Client: The target is an aspartate/glutamate racemase family protein from Alphaproteobacteria.

Target sequence: MNAEARALERGGADLLILATNTMHKLADQMMAGVSVPLLHIADATAAAIRQKGLKNPGLMATAFTMEQAFYTDRLAAAGLCPLVPVAADRAGTHQIIYEELCRDIVNEDSRSRFVAIARRLAERGADCLILGCTEVGMLLDQGNVPVPVFDTTLVHCHAALTAALAG

Starting minibinder sequence: MSRRKLKIGPLERASEEIQKAYERFLEGLEKEVGDPEKALEIFIFMVESSQRAKEENGYPENDGNPFIMITKEFREFVKEVRQ

Here is the predicted structure of the unmutated complex.
Amino acid sequence: MNAEARALERGGADLLILATNTMHKLADQMMAGVSVPLLHIADATAAAIRQKGLKNPGLMATAFTMEQAFYTDRLAAAGLCPLVPVAADRAGTHQIIYEELCRDIVNEDSRSRFVAIARRLAERGADCLILGCTEVGMLLDQGNVPVPVFDTTLVHCHAALTAALAG
Amino acid sequence: MSRRKLKIGPLERASEEIQKAYERFLEGLEKEVGDPEKALEIFIFMVESSQRAKEENGYPENDGNPFIMITKEFREFVKEVRQ
């Protein structure tokens, strides 16, 4: 990991990106002693939220992402107040992702459950919703969520292309 | 929605988790670019140039690289493809 980042720096990279969301947990270790910045998915998402004047993102993702501090702490360090669903809703979200959505199964009952979870986050003060993996975006979009939506994959890709075109 | 199976040499040895991550990134790139063929050209350039740079700079292992690099050459390629 760190040896890869150093090799790419020597190869002329002026920006690095990570294809896997889960590897962002180790970003500090992987980038130790590397001068080239990493475009971190949480930083890109936080910047997009702040640009819209929003502060209280609800997060729907895998249990790994919703329950581990590396993502939510990074949002908080950017000045946001992230909210995750209650434990039962986190378990239900995770189960639907792995048992249905990763298998390309789109169930309308599961869509209704995801919409209900998003509405509960809004009732608890979320002013936007982060779709923290592509699978959540199979059921939720701006058309069925009552607050602005930020799809992390799209935000990350947009930030990467914007950075590439700006230089 | 079915994810497209990637047939790009540097990714063929990547783990299933890493291949899925690259496929998801390509899907995001397709939405951002608005043209699947152009998005694929950009994606192939990114993956192949990253692997070549690693091989030339002391990391020849093809172990399913999670890093993608942005360079001046990449920026020029993206501008050309999107014209």

Consultant: All structures and binding changes here are computational predictions, not observations.

Client: What happens with A53W, in the binder's third helix?

Consultant: Predicted affinity is lower. The alanine only grazes target A7, L8 and G11, and tryptophan lies against all three. However, binder K54 loses its packing with target E4, and binder N57 loses its hold on target R10, including a backbone hydrogen bond. The large ring may push its neighbours away. The starting design remains the parent, the best so far.

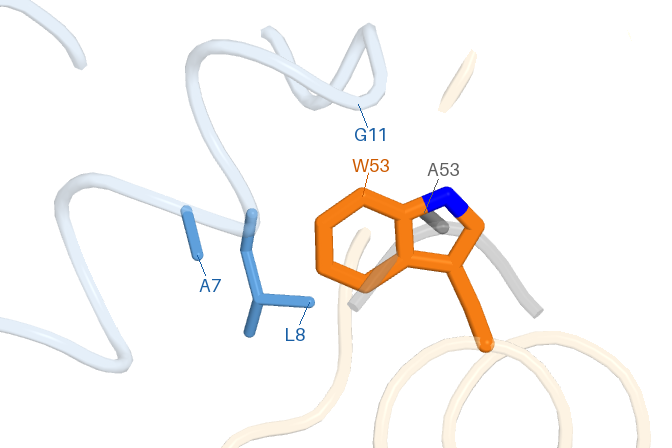
A53W beside target A7, L8 and G11, with the old side chain gray, the new one orange and target residues blue. The close-ups each come from a single predicted structure, whose polar contacts are dashed; the text counts only contacts that most of the models share.

Client: What about E32R in the second helix, A53L, and N65K in the loop before the strand?

Consultant: This variant has weaker predicted binding and is dropped. Arginine keeps the glutamate's hydrogen bond to target H158 and its contact with L161. Leucine meets target G11, and lysine rests against target M1 and E4. Elsewhere, binder L29 and K79 lose touch with target L161 and L165, respectively. That lost nonpolar contact may matter, but no single replacement can be blamed.

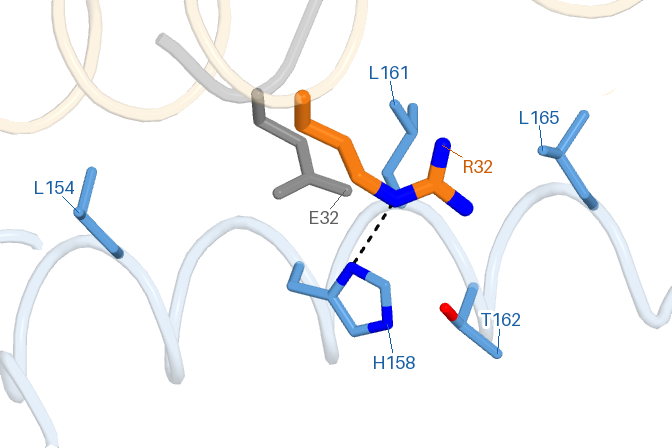
E32R with target L154, H158, L161 and L165.

Client: And A21S in the second helix, with F67D and M69K in the strand?

Consultant: The variant is far less likely to bind, by the model, which finds no reliable placement for it. In the parent, A21 sits against target A19 and T20, F67 fills a largely hydrophobic pocket including target L8, L16, L18 and M30, and M69 covers target L8 and A13. Burying charges there would plausibly be costly, though the three effects cannot be separated. None is kept.

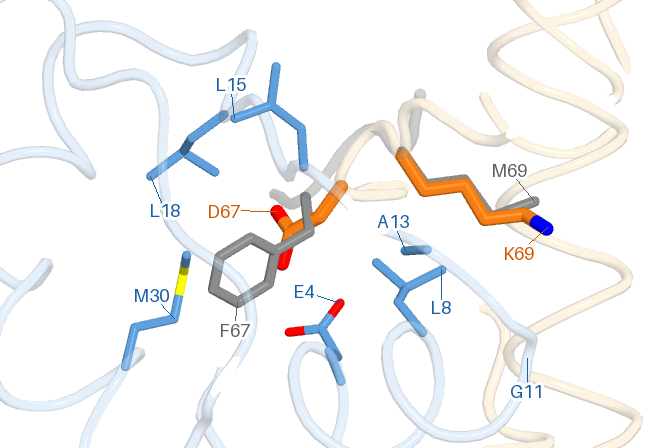
F67D and M69K among target L8, A13, L18 and M30.

Client: How does R24K fare, in the second helix?

Consultant: Predicted affinity is about the same. Arginine lies against target T134 and forms a salt bridge with E135. Lysine pairs with target D151 instead and touches T153 and L154. Exchanging one acidic partner for another seems an even trade, and the parent stays.

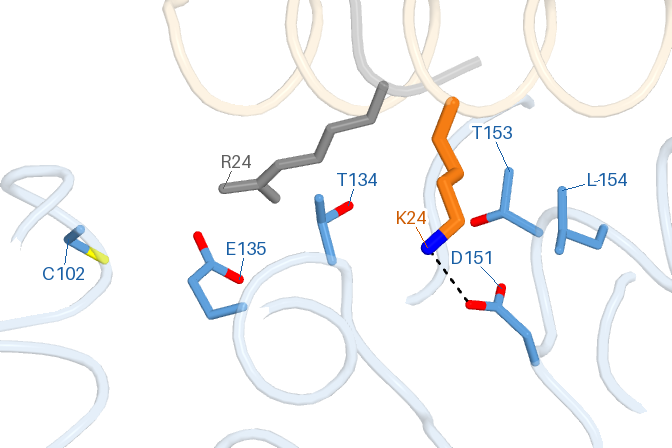
R24K with target T134, E135, D151, T153 and L154.

Client: What does E17D do, earlier in that helix?

Consultant: It leaves predicted binding essentially unchanged and is not adopted. The glutamate hydrogen-bonds to target T22, whereas aspartate, one carbon shorter, has no consistent partner on the target. That bond apparently contributes little, perhaps because water can replace it.

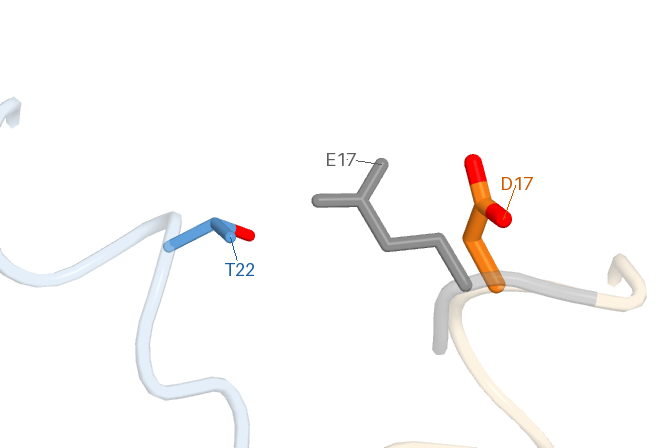
E17D near target T22.

Client: Suppose R24K comes with I18V in the same helix and I68V in the strand?

Consultant: The model finds this variant about as likely to bind as the parent, which stays. V18 settles against target T20, which isoleucine only brushes, and K24 again pairs with target D151. V68 preserves both the backbone hydrogen bonding and the side-chain contact with target I17. These conservative replacements seem to leave the main interactions intact.

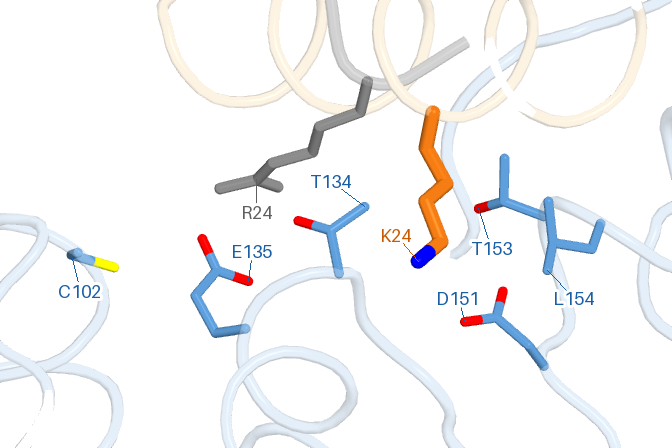
R24K, within the combined variant, near target T134, D151, T153 and L154.

Client: What about R24Q?

Consultant: There is no real shift in predicted affinity. Glutamine gives up the salt bridge but hydrogen-bonds to target T134 and E135, while still lying against T134. A neutral polar group appears to serve as well as a positive one. The parent is unchanged.

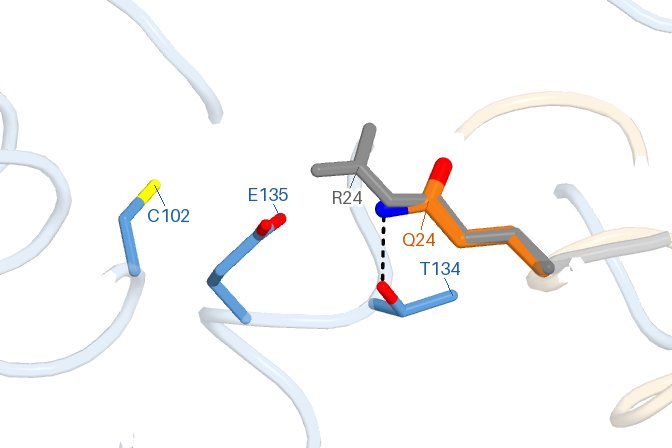
R24Q beside target T134 and E135.

Client: And R24A?

Consultant: Predicted binding is again comparable, so the parent stands. Alanine touches target T134 and T153 but offers neither a charge nor side-chain hydrogen bonds. Together with the lysine and glutamine results, this suggests that the salt bridge to target E135 adds little overall.

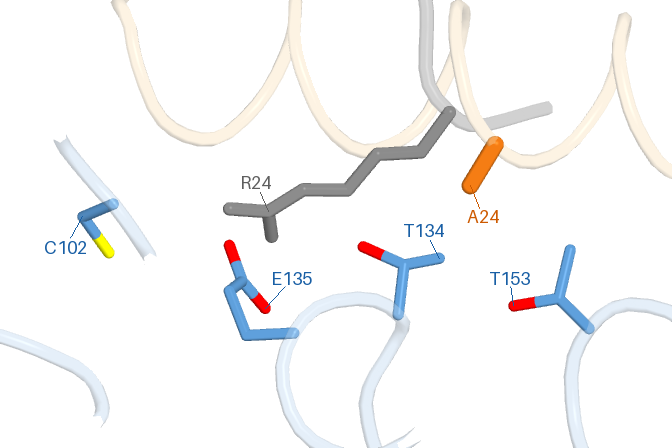
R24A near target T134, E135 and T153.

Client: What comes of F67V, in the strand?

Consultant: Predicted affinity is higher, and this variant becomes the parent. Phenylalanine reaches target M1, E4, A5, L8, L16, L18, M30 and M31, while valine retains just L8 and M30. Nearby, binder N65 gains a hydrogen bond to target E4 and binder P66 settles against target A19, although binder E17 loses its bond to target T22. Valine stays hydrophobic, and its branched shape suits a strand. The ring may have been crowding the pocket, so touching more residues need not mean fitting better.

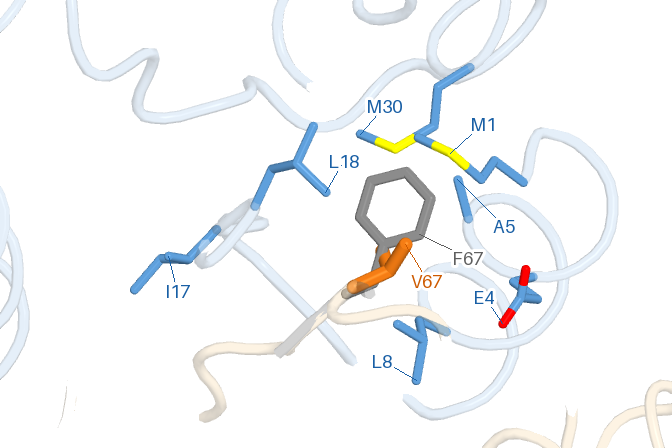
F67V among target M1, E4, L8, L18 and M30.

Client: On that parent, what does A21G do?

Consultant: It makes predicted binding stronger and is carried forward alongside F67V. Alanine presses against target T20, whereas glycine only skims A19 and T20. Binder M46 also gains contact with target I17. Glycine usually destabilizes a helix, but removing the methyl group may let this one sit more comfortably against the target loop. The contacts alone do not settle the reason.

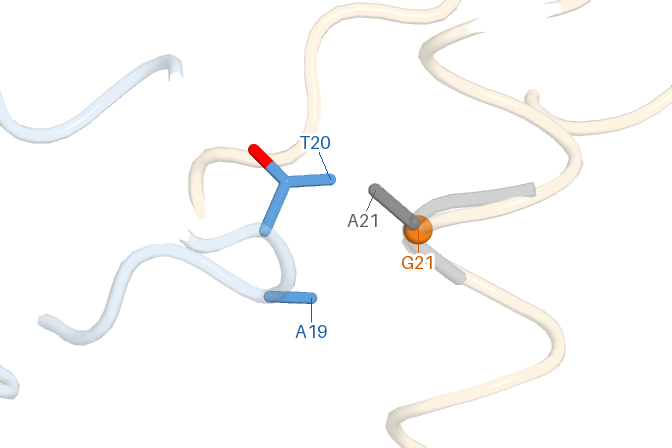
A21G opposite target A19 and T20.

Client: How does R24Q behave in this background?

Consultant: Predicted affinity holds roughly level, and the parent keeps its arginine. Glutamine hydrogen-bonds to target T134, while binder K20 takes over the salt bridge with target E135. That handover may offset the loss, though the earlier variants suggest little needs offsetting.

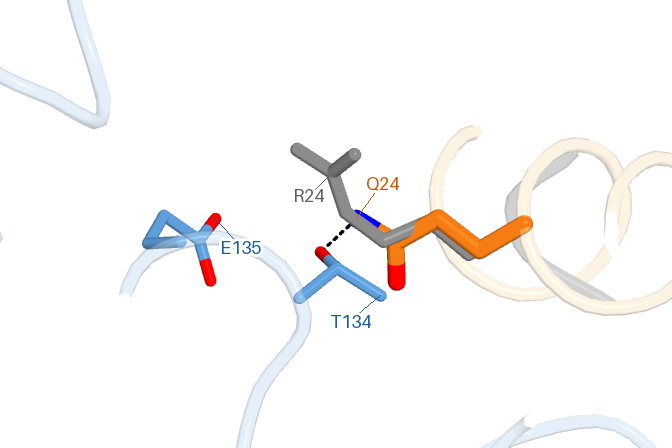
R24Q next to target T134 and E135.

Client: What about F74Q, in the fourth helix?

Consultant: By the model, the binder is less likely to bind. Phenylalanine rests on target A164, and glutamine finds no lasting contact. Binder L29 also leaves target C157 and L161, and binder M46 leaves target I17, despite a few gains elsewhere. The ring probably helps organize a wider hydrophobic patch in a way a polar amide cannot. F74 stays.

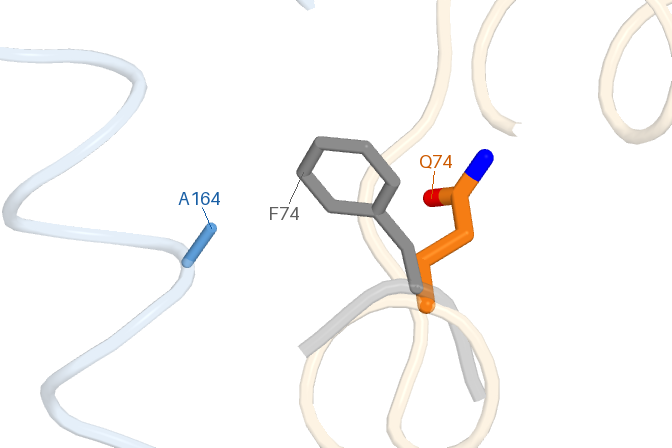
F74Q near target A164.

Client: And T71S, in the loop after the strand?

Consultant: It makes no appreciable difference to predicted binding. Threonine only just reaches target G12, A13 and D14, and serine is similarly marginal at G12 and D14. Binder K79 gains a hydrogen bond to the backbone of target G167, with no evident benefit. The lost methyl group seems dispensable, and the parent remains as it is.

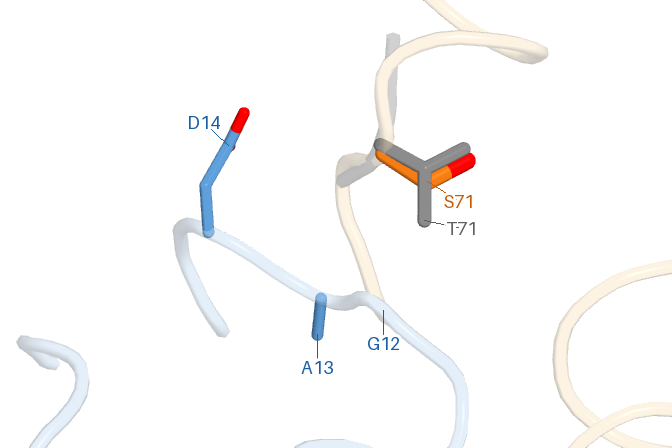
T71S near target G12, A13 and D14.

Client: What does I68V do by itself?

Consultant: Predicted affinity stays close to the parent's, so it is not taken up. Both side chains touch target I17, and the backbone hydrogen bonding with that residue persists. Binder I70 gains contact with target I17 as binder M46 loses it. Either branched hydrophobic residue appears to support the strand pairing.

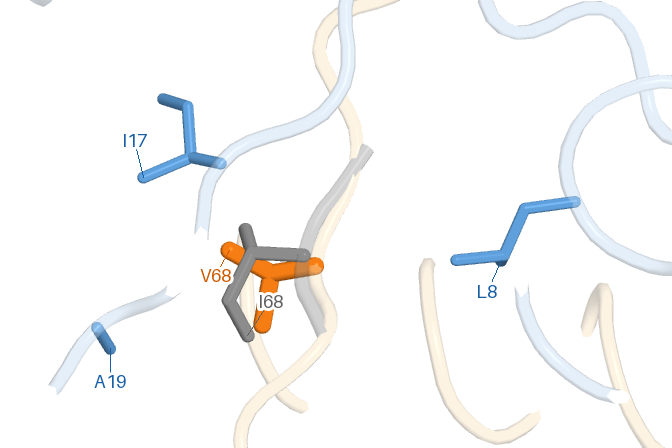
I68V with target L8, I17 and A19.

Client: How about F25I, in the second helix?

Consultant: Predicted binding is weaker. Phenylalanine spans target I17, A19 and C157, but isoleucine no longer reaches I17. Binder L29 also loses target C157, and binder M46 loses target I17. In contrast to binder position 67, this site seems to need the ring's reach, and a side chain branched near the backbone is also less suited to a helix. The parent keeps F25.

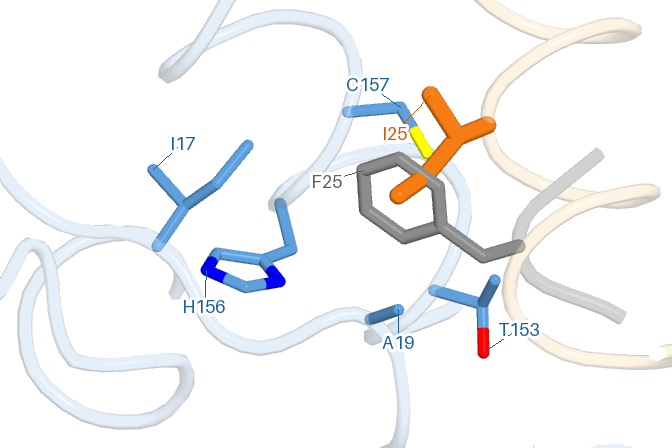
F25I among target I17, A19 and C157.

Client: What happens with S50Q, in the third helix?

Consultant: The model gives it lower affinity, and it is set aside. Serine and glutamine both make only glancing contact with target L8, so the direct contacts do not explain this. Elsewhere, binder F25, M46 and P66 lose target A19, I17 and T20, respectively, while binder R24 and F74 gain contacts. The longer side chain may disturb how the binder sits.

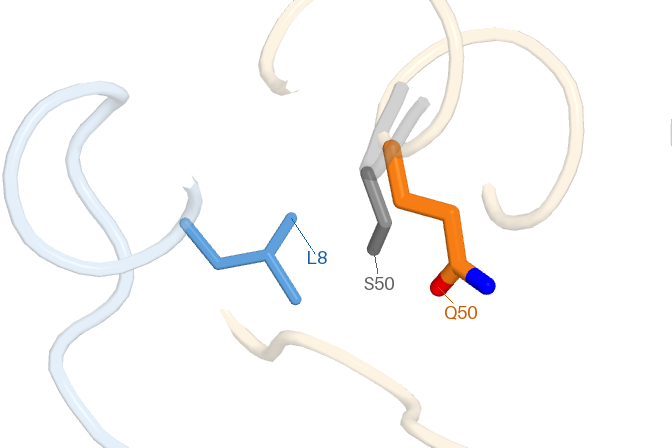
S50Q beside target L8.

Client: And R24Q, E32V and T71S together?

Consultant: This variant is more likely to bind, by the model, and becomes the parent. At binder position 32, glutamate touches and hydrogen-bonds to target H158. Valine gives up that bond but nestles against target C157, H158 and L161, a largely nonpolar helix face. Q24 hydrogen-bonds to target T134, binder K20 pairs with target E135, and S71 remains peripheral. R24Q and T71S are each neutral alone, which makes the valine a plausible contributor. But E32V never appears alone, so the gain belongs to the combination.

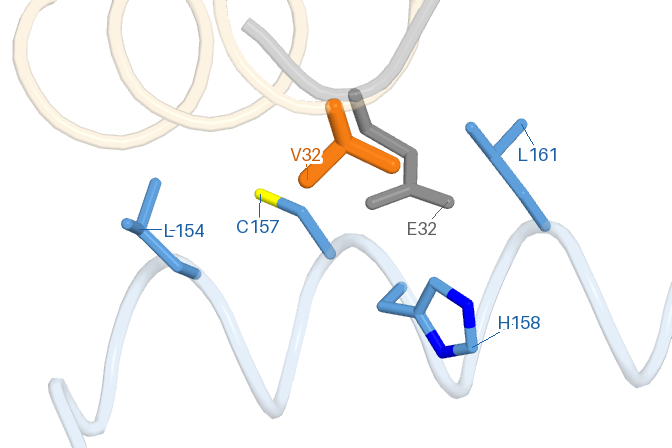
E32V against target C157, H158 and L161.

Client: Which design is best overall?

Consultant: That last variant, which carries A21G, R24Q, E32V, F67V and T71S. Its predicted binding is far stronger than the starting design's, and the model is confident about the interface.

Final sequence: MSRRKLKIGPLERASEEIQKGYEQFLEGLEKVVGDPEKALEIFIFMVESSQRAKEENGYPENDGNPVIMISKEFREFVKEVRQ

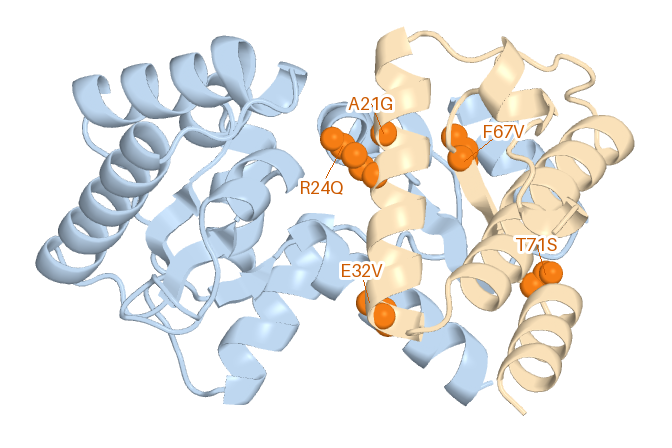
The final complex, with the target pale blue, the binder pale orange and side chains that differ from the start as orange spheres.

Client: What does this target want from a binder?

Consultant: The predictions favor a hydrophobic strand paired with the target's own strand, with backbone hydrogen bonds from binder P66, I68 and I70 to target A19, I17, L15 and D14. Binder position 67 does better with valine than phenylalanine, 68 accepts isoleucine or valine, and M69 covers target L8 and A13.

Around the strand, they favor aromatic rings at binder positions 25 and 74, and glycine at 21, opposite the target loop. In the best design, binder L29 and V32 cover the helix face around target C157 and L161. Binder K54 and R75 form salt bridges with target E4 and D14, though neither is varied. Binder positions 17, 24 and 71 tolerate the replacements tried.

The predictions argue against larger side chains at binder positions 50 and 53, and against replacing F25 with isoleucine or F74 with glutamine. Charges at binder positions 67 and 69 are also best avoided, although that evidence comes from a combined variant.